The site on this jacalin-type lectin domain-containing protein from Centaurea solstitialis posed a mixed chemical problem. Its strands presented aliphatic side chains, while the adjoining loops offered tyrosines, charged groups and exposed backbone. A binder, here a nanobody, had to cover the nonpolar surface while finding partners for the polar groups it took out of water. None of these nanobodies was made or assayed; all structures and outcomes were computed.

Target sequence: MQQHIKVRVPFTAYGIKWDEVGNSEIVQILISYGKSTINSIQFVYAEKYGVRLSKVFGEPSGFNFKPVSFDYPSERLTSVSGKYSSEGCGYPRLTTLTLCTNKRNYGPFGTFEGRTSHDFNYEFGARGFGGFHGSVWNKSICCIGVYFKPVDKLNPVKDEVD

Starting nanobody: QVQLVESGGGLVQPGGSLRLSCAASRSISSFIYMGWYRQAPGKERESVASHFSSGFTEYADSVKGRFTISRDNAKNTVYLQMNSLKPEDTAVYYCTTLGRSDPEESWGQGTQVTVSS

Numbering ran sequentially along each chain, without an antibody scheme. At the start, the binder's CDR1 lay against target Val27, Gln28, Gly50 and Val51, and its CDR2 reached target Tyr72 and Pro73. CDR3 crossed the strands, while the framework met the target segment from Lys48 to Val51. This design served as the first lead.

## Trial 1: Position 33

The replacement p.Tyr33Glu in CDR1 made predicted affinity far lower. Binder Tyr33 had rested on target Gly50 and Val51, and the variant could not be placed reliably. A carboxylate was probably a poor substitute for a ring here, being costly to dehydrate against an uncharged surface.

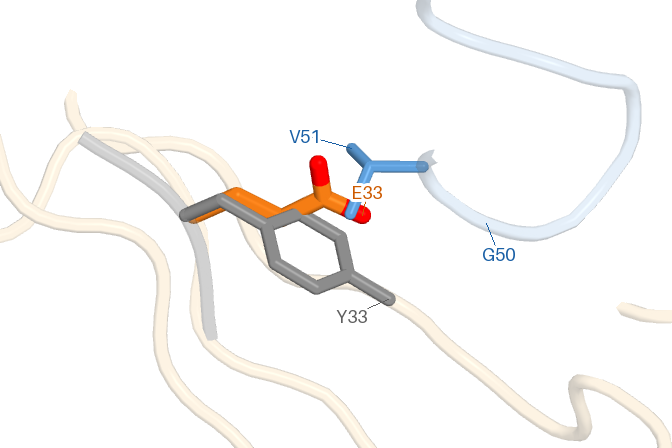
The p.Tyr33Glu variant overlaid on the earlier pose, with the old side chain in gray, the new one in orange, and target Gly50 and Val51 in blue. Only one of the repeated predictions is pictured each time, with dashes for its possible hydrogen bonds; the text counts only contacts that most of the models share.

## Trial 2: Positions 32, 33, 56 and 99

Together, p.Ile32Thr, p.Tyr33Ile, p.Phe56Met and p.Gly99His were strongly disfavored by the calculation. In the current lead, Ile32 touched target Val27 and Gln28, Tyr33 covered target Gly50 and Val51, Phe56 lay on target Tyr72 and Pro73, and the Gly99 backbone hydrogen-bonded to target Gln28. No dependable binding mode emerged, and no single replacement could be blamed.

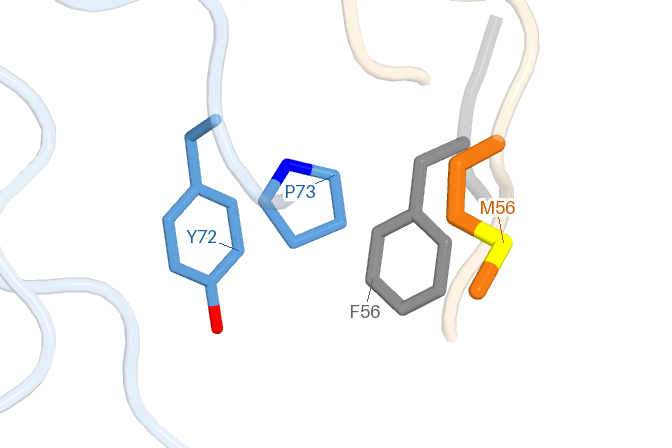
The replacement p.Phe56Met, overlaid on the earlier pose, beside target Tyr72 and Pro73.

## Trial 3: Position 59

With p.Tyr59Lys in CDR2, predicted affinity was essentially unchanged. The tyrosine had only grazed target Tyr49, and the lysine similarly brushed target Lys48 and Tyr49, as suited a peripheral position. A new hydrogen bond from binder Thr57 to target Asp162 brought no evident benefit, and the replacement was not kept.

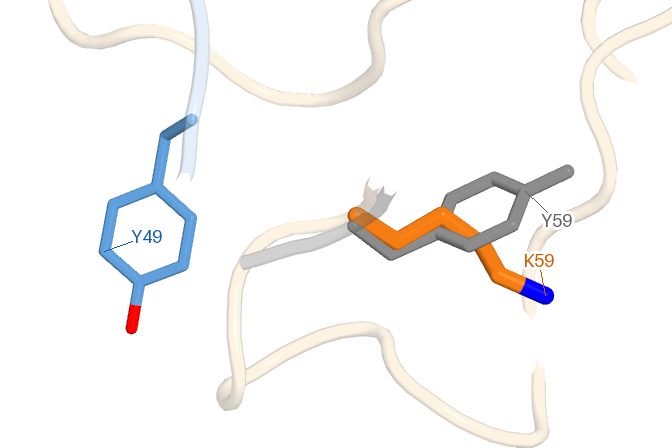
The replacement p.Tyr59Lys beside target Tyr49.

## Trial 4: Positions 54, 56, 59 and 103

A variant carrying p.Ser54Tyr, p.Phe56Gly, p.Tyr59Gln and p.Pro103Tyr was expected to be a much weaker binder. Binder Ser54 had hydrogen-bonded to the backbone of target Tyr72, beside the Phe56 ring, while Pro103 had leaned on target Leu30 and Phe65; Tyr59 had been marginal. The variant's placement was uncertain. Loss of the ring or crowding by the new tyrosines could have been responsible, but the effects were inseparable.

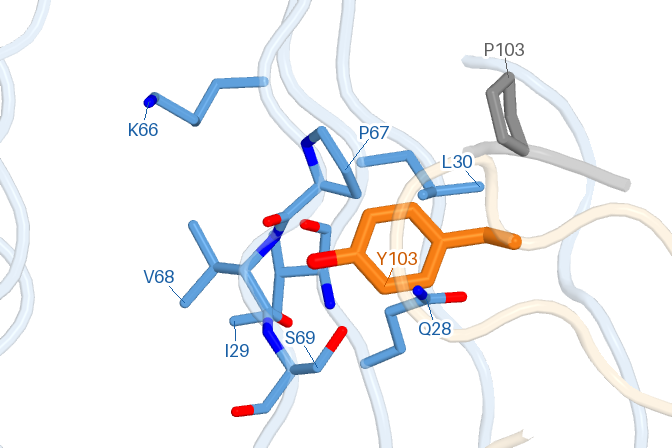
The replacement p.Pro103Tyr, overlaid on the earlier pose, near target Gln28, Leu30, Pro67 and Ser69.

## Trial 5: Position 99

Predicted affinity decreased sharply with p.Gly99Ile in CDR3. The glycine had bonded to target Gln28 through its backbone, and the variant gave no trustworthy complex. Glycine can adopt backbone angles that a β-branched residue resists, so the loop may have lost the shape needed for that approach.

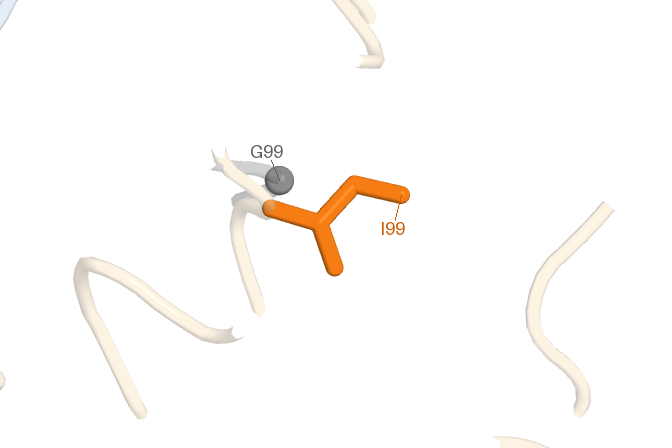
The replacement p.Gly99Ile, with no target residue close enough to be drawn.

## Trial 6: Position 56

On its own, p.Phe56Arg in CDR2 lowered predicted affinity. The phenyl ring had lain against target Tyr72 and Pro73, whereas the arginine's contacts could not be assigned with confidence. Aromatic rings pair well with both tyrosine and proline, and a flexible, charged side chain presumably matched them less well. The starting design remained the current lead.

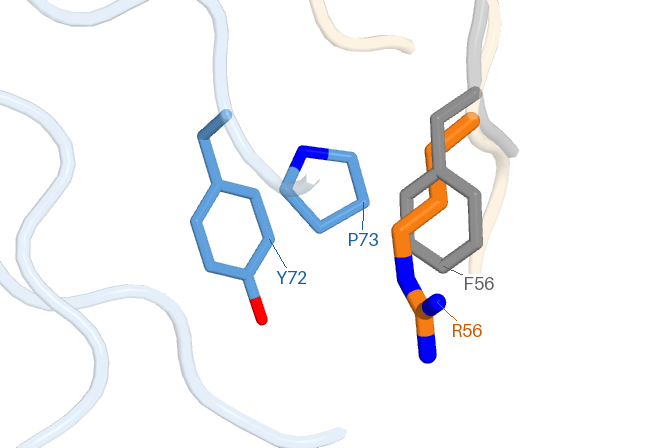
The replacement p.Phe56Arg beside target Tyr72 and Pro73.

## Trial 7: Position 103

The CDR3 replacement p.Pro103Gly increased predicted affinity, and the variant became the current lead. Proline had packed against target Leu30 and Phe65, yet glycine only skimmed target Gln28, Leu30 and Pro67. The contacts therefore did not explain the gain. Releasing proline's constraint on the backbone may have let the rest of the loop settle more comfortably.

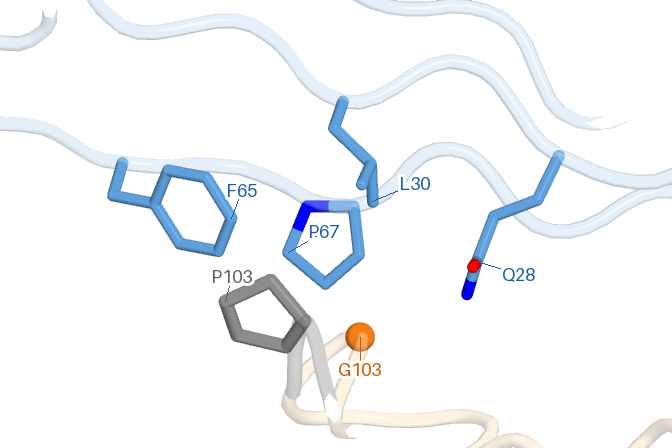
The replacement p.Pro103Gly among target Gln28, Leu30, Phe65 and Pro67.

## Trial 8: Position 58

The calculation was indifferent to p.Glu58Leu in CDR2. Glutamate had rested against target Lys48, while leucine made only glancing contact with target Glu47 and Lys48. The acid apparently contributed little overall despite its basic neighbor, and a hydrophobic group did no more. The current lead retained Glu58.

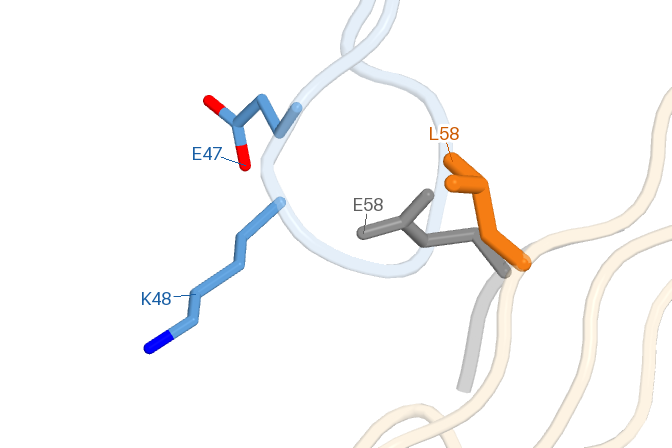
The replacement p.Glu58Leu beside target Glu47 and Lys48.

## Trial 9: Positions 52, 54, 59 and 105

When p.Phe52Trp, p.Ser54Thr, p.Tyr59Ile and p.Glu105Leu were combined, predicted affinity was far higher, and all four entered the current lead. In CDR2, Trp52 spread a larger ring over the same target residues as phenylalanine: Val27, Ala46, Val51 and Tyr72. Thr54 preserved the hydrogen bond to the backbone of target Tyr72 and added packing against that residue and Asp71. Binder Ile59 remained peripheral.

In CDR3, Leu105 met target Val51 as well as the Leu53 that glutamate had touched. Binder Glu58 also came to rest on target Tyr49. Fuller burial of nonpolar surface was a plausible explanation, although no replacement was tried alone.

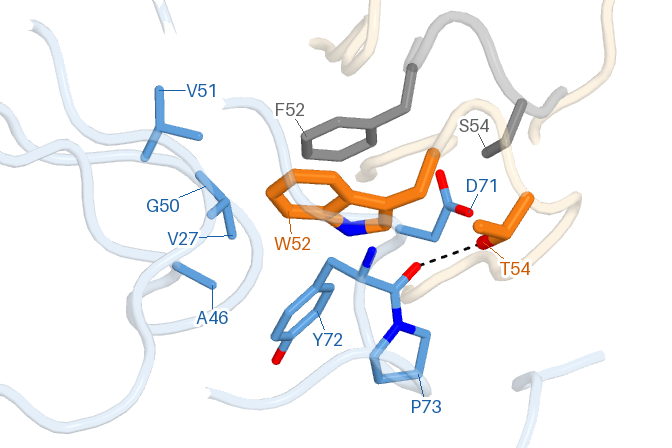
The replacements p.Phe52Trp and p.Ser54Thr near target Val27, Ala46, Val51, Asp71 and Tyr72.

## Trial 10: Positions 32, 33, 52 and 56

The set p.Ile32Asn, p.Tyr33Leu, p.Trp52Met and p.Phe56His caused a large decrease in predicted affinity. Binder Ile32 had by then lain against target Gln28 and Ser69, while the rings of Tyr33, Trp52 and Phe56 covered a target surface that included Val51, Tyr72 and Pro73. The variant could not be positioned convincingly. Smaller or more polar side chains probably covered this surface poorly, though their individual shares were unknown.

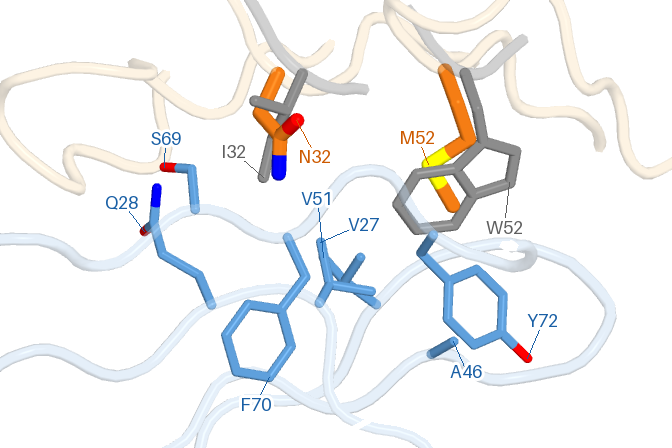
The replacements p.Trp52Met and p.Ile32Asn near target Val27, Gln28, Ala46, Val51, Ser69 and Tyr72.

## Trial 11: Position 56

With p.Phe56Ser, the nanobody was expected to be a far weaker binder. Serine still reached target Pro73 but lost Tyr72, and binder Glu58 left target Tyr49. A hydrogen bond from binder Ser50 to the backbone of target Tyr49 and a salt bridge from binder Arg100 to target Asp71 did not compensate. Alongside the arginine result, this suggested that the phenyl ring itself mattered, and Phe56 stayed.

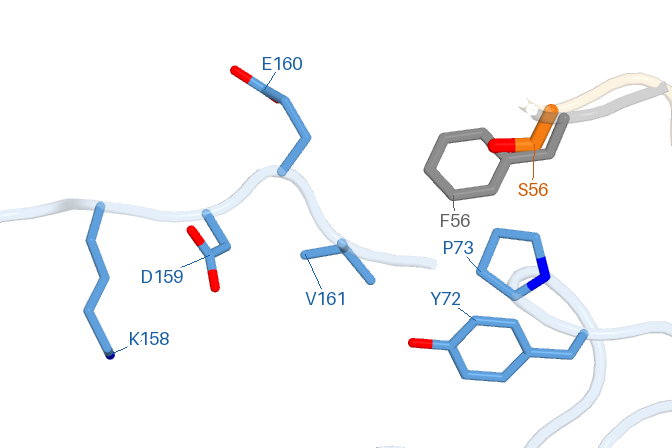
The replacement p.Phe56Ser with target Tyr72, Pro73 and Lys158 through Val161.

## Trial 12: Position 58

The charge reversal p.Glu58Lys was favored by the calculation and carried forward. Lysine kept the packing against target Tyr49 and added a hydrogen bond to the backbone of target Lys48. Elsewhere, binder Tyr37 gained contact with target Gly50 and binder Arg100 formed a salt bridge with target Asp71, while binder Asp61 lost a hydrogen bond to target Tyr49.

Because leucine had been neutral in an earlier lead, removing the acid seemed an insufficient explanation. A long donor able to reach a backbone carbonyl was the likelier advantage.

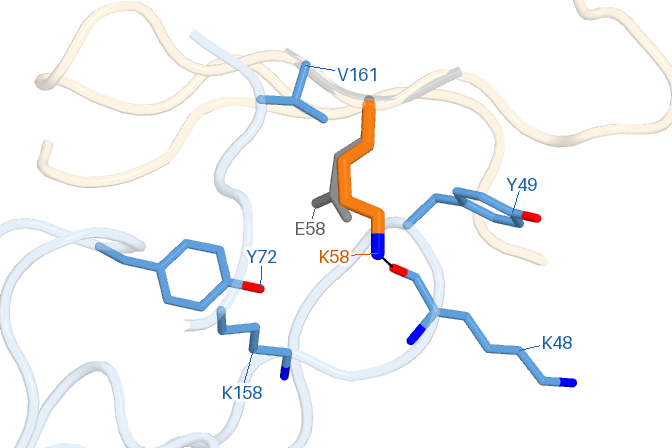
The replacement p.Glu58Lys with target Lys48, Tyr49, Tyr72, Lys158 and Val161.

## Trial 13: Position 99

Predicted affinity was lower with p.Gly99Glu. The backbone hydrogen bond to target Gln28 survived, so the contacts offered no explanation. As with isoleucine, adding a side chain may have strained a loop conformation suited to glycine, which the current lead kept.

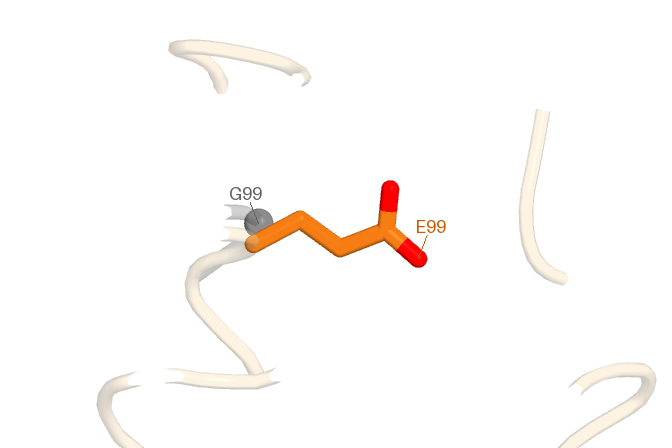
The replacement p.Gly99Glu, with no target residue near enough to appear.

## Trial 14: Positions 32, 33, 101 and 105

The combination of p.Ile32Trp, p.Tyr33Leu, p.Ser101Ala and p.Leu105Val was heavily disfavored by the calculation. Binder Ser101 had scarcely reached target Pro67, but Ile32 had packed against target Gln28 and Ser69, Tyr33 against target Gly50 and Val51, and Leu105 against target Val51 and Leu53. No reliable arrangement was found for the variant. Its outcome resembled every other loss of Tyr33, although the accompanying replacements could also have contributed.

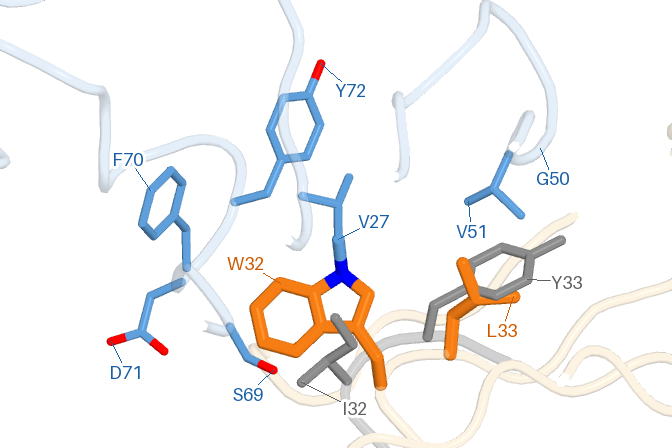
The replacements p.Ile32Trp and p.Tyr33Leu near target Val27, Gly50, Val51 and Ser69 through Tyr72.

## Trial 15: Position 103

Introducing p.Gly103Asp decreased predicted affinity steeply. Where glycine had hardly met the target, aspartate made a backbone hydrogen bond to target Gln42. Binder Lys58 and Asp61 also gained contacts with the target loop bearing Lys48 and Tyr49, including a salt bridge from Asp61. However, binder Ile32 lost target Ser69, and binder Tyr33 and Tyr37 both lost target Gly50. A charge near the nonpolar target Leu30 may have displaced the nanobody, and the replacement was dropped.

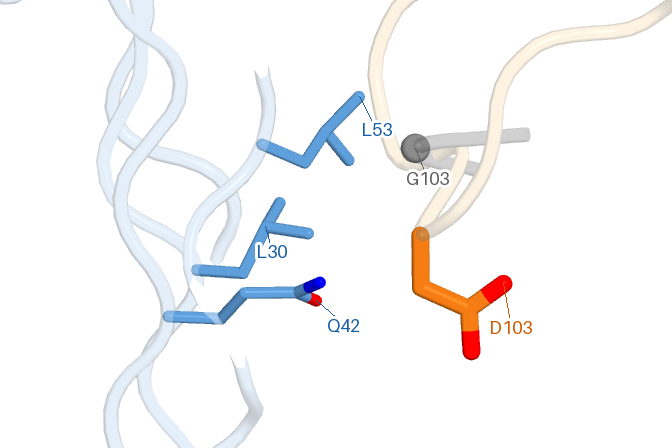
The replacement p.Gly103Asp, with the earlier binder overlaid on the new pose, near target Leu30, Gln42 and Leu53.

## Trial 16: Position 50

The CDR2 replacement p.Ser50Val gave a much lower predicted affinity. Serine had hydrogen-bonded to the backbone of target Tyr49, against which valine could only pack. Binder Lys58 lost its bond to the target backbone too, and binder Tyr37 and Leu105 lost target Gly50 and Val51, respectively. Renewed polar contacts from binder Asp61 to target Lys48 and Tyr49 did not offset this. The position appeared to suit a small hydroxyl-bearing residue, and Ser50 stayed.

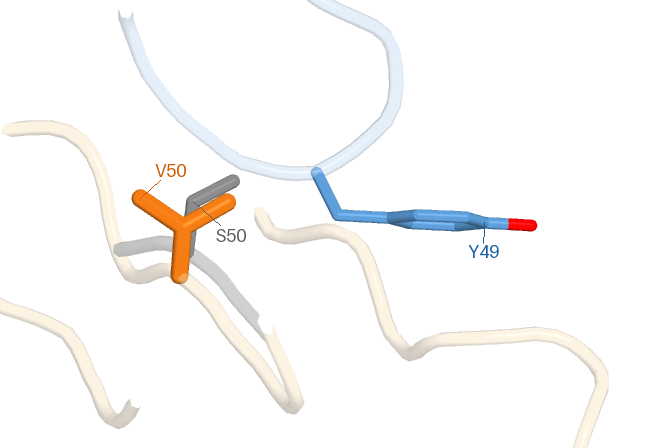
The replacement p.Ser50Val beside target Tyr49.

## The final design and the site's preferences

The best design was the lead from trial 12, with a predicted affinity far higher than at the start and a confidently modelled interface. It carried p.Phe52Trp, p.Ser54Thr, p.Glu58Lys, p.Tyr59Ile, p.Pro103Gly and p.Glu105Leu.

Final nanobody: QVQLVESGGGLVQPGGSLRLSCAASRSISSFIYMGWYRQAPGKERESVASHWSTGFTKIADSVKGRFTISRDNAKNTVYLQMNSLKPEDTAVYYCTTLGRSDGELSWGQGTQVTVSS

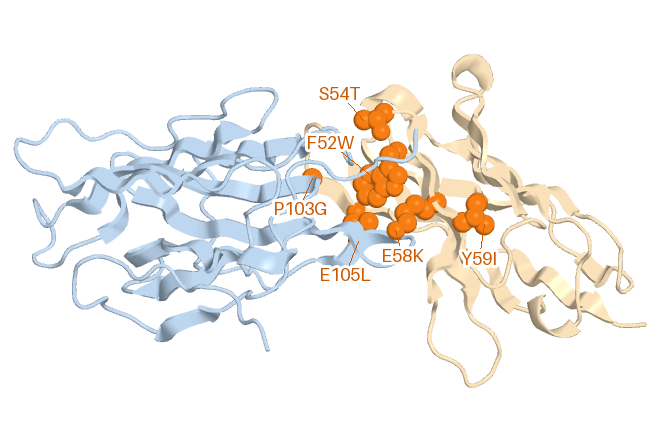
The final complex, with the target in pale blue, the binder in pale orange and side chains that differ from the start as orange spheres.

The predictions favored aromatic coverage of the site: binder Tyr33 over target Gly50 and Val51, Trp52 over target Val27, Ala46, Val51 and Tyr72, and Phe56 against target Tyr72 and Pro73. Binder Thr54 and the aliphatic Leu105 extended this packing, although they and Trp52 were supported only as part of a group. The target's loop backbone was best met by hydrogen-bond donors, with small hydroxyl residues at binder positions 50 and 54 and lysine at 58. In CDR3, glycine was preferred at 99 and 103, whereas position 59 in CDR2 appeared tolerant.

The calculation disfavored trading the rings at binder positions 33 and 56 for charged or small polar groups, adding a side chain at 99, placing an acid at 103, and exchanging the hydroxyl at 50 for a branched nonpolar group. New salt bridges elsewhere did not rescue predicted affinity in variants that gave up aromatic packing or hydrogen bonds to the target's backbone.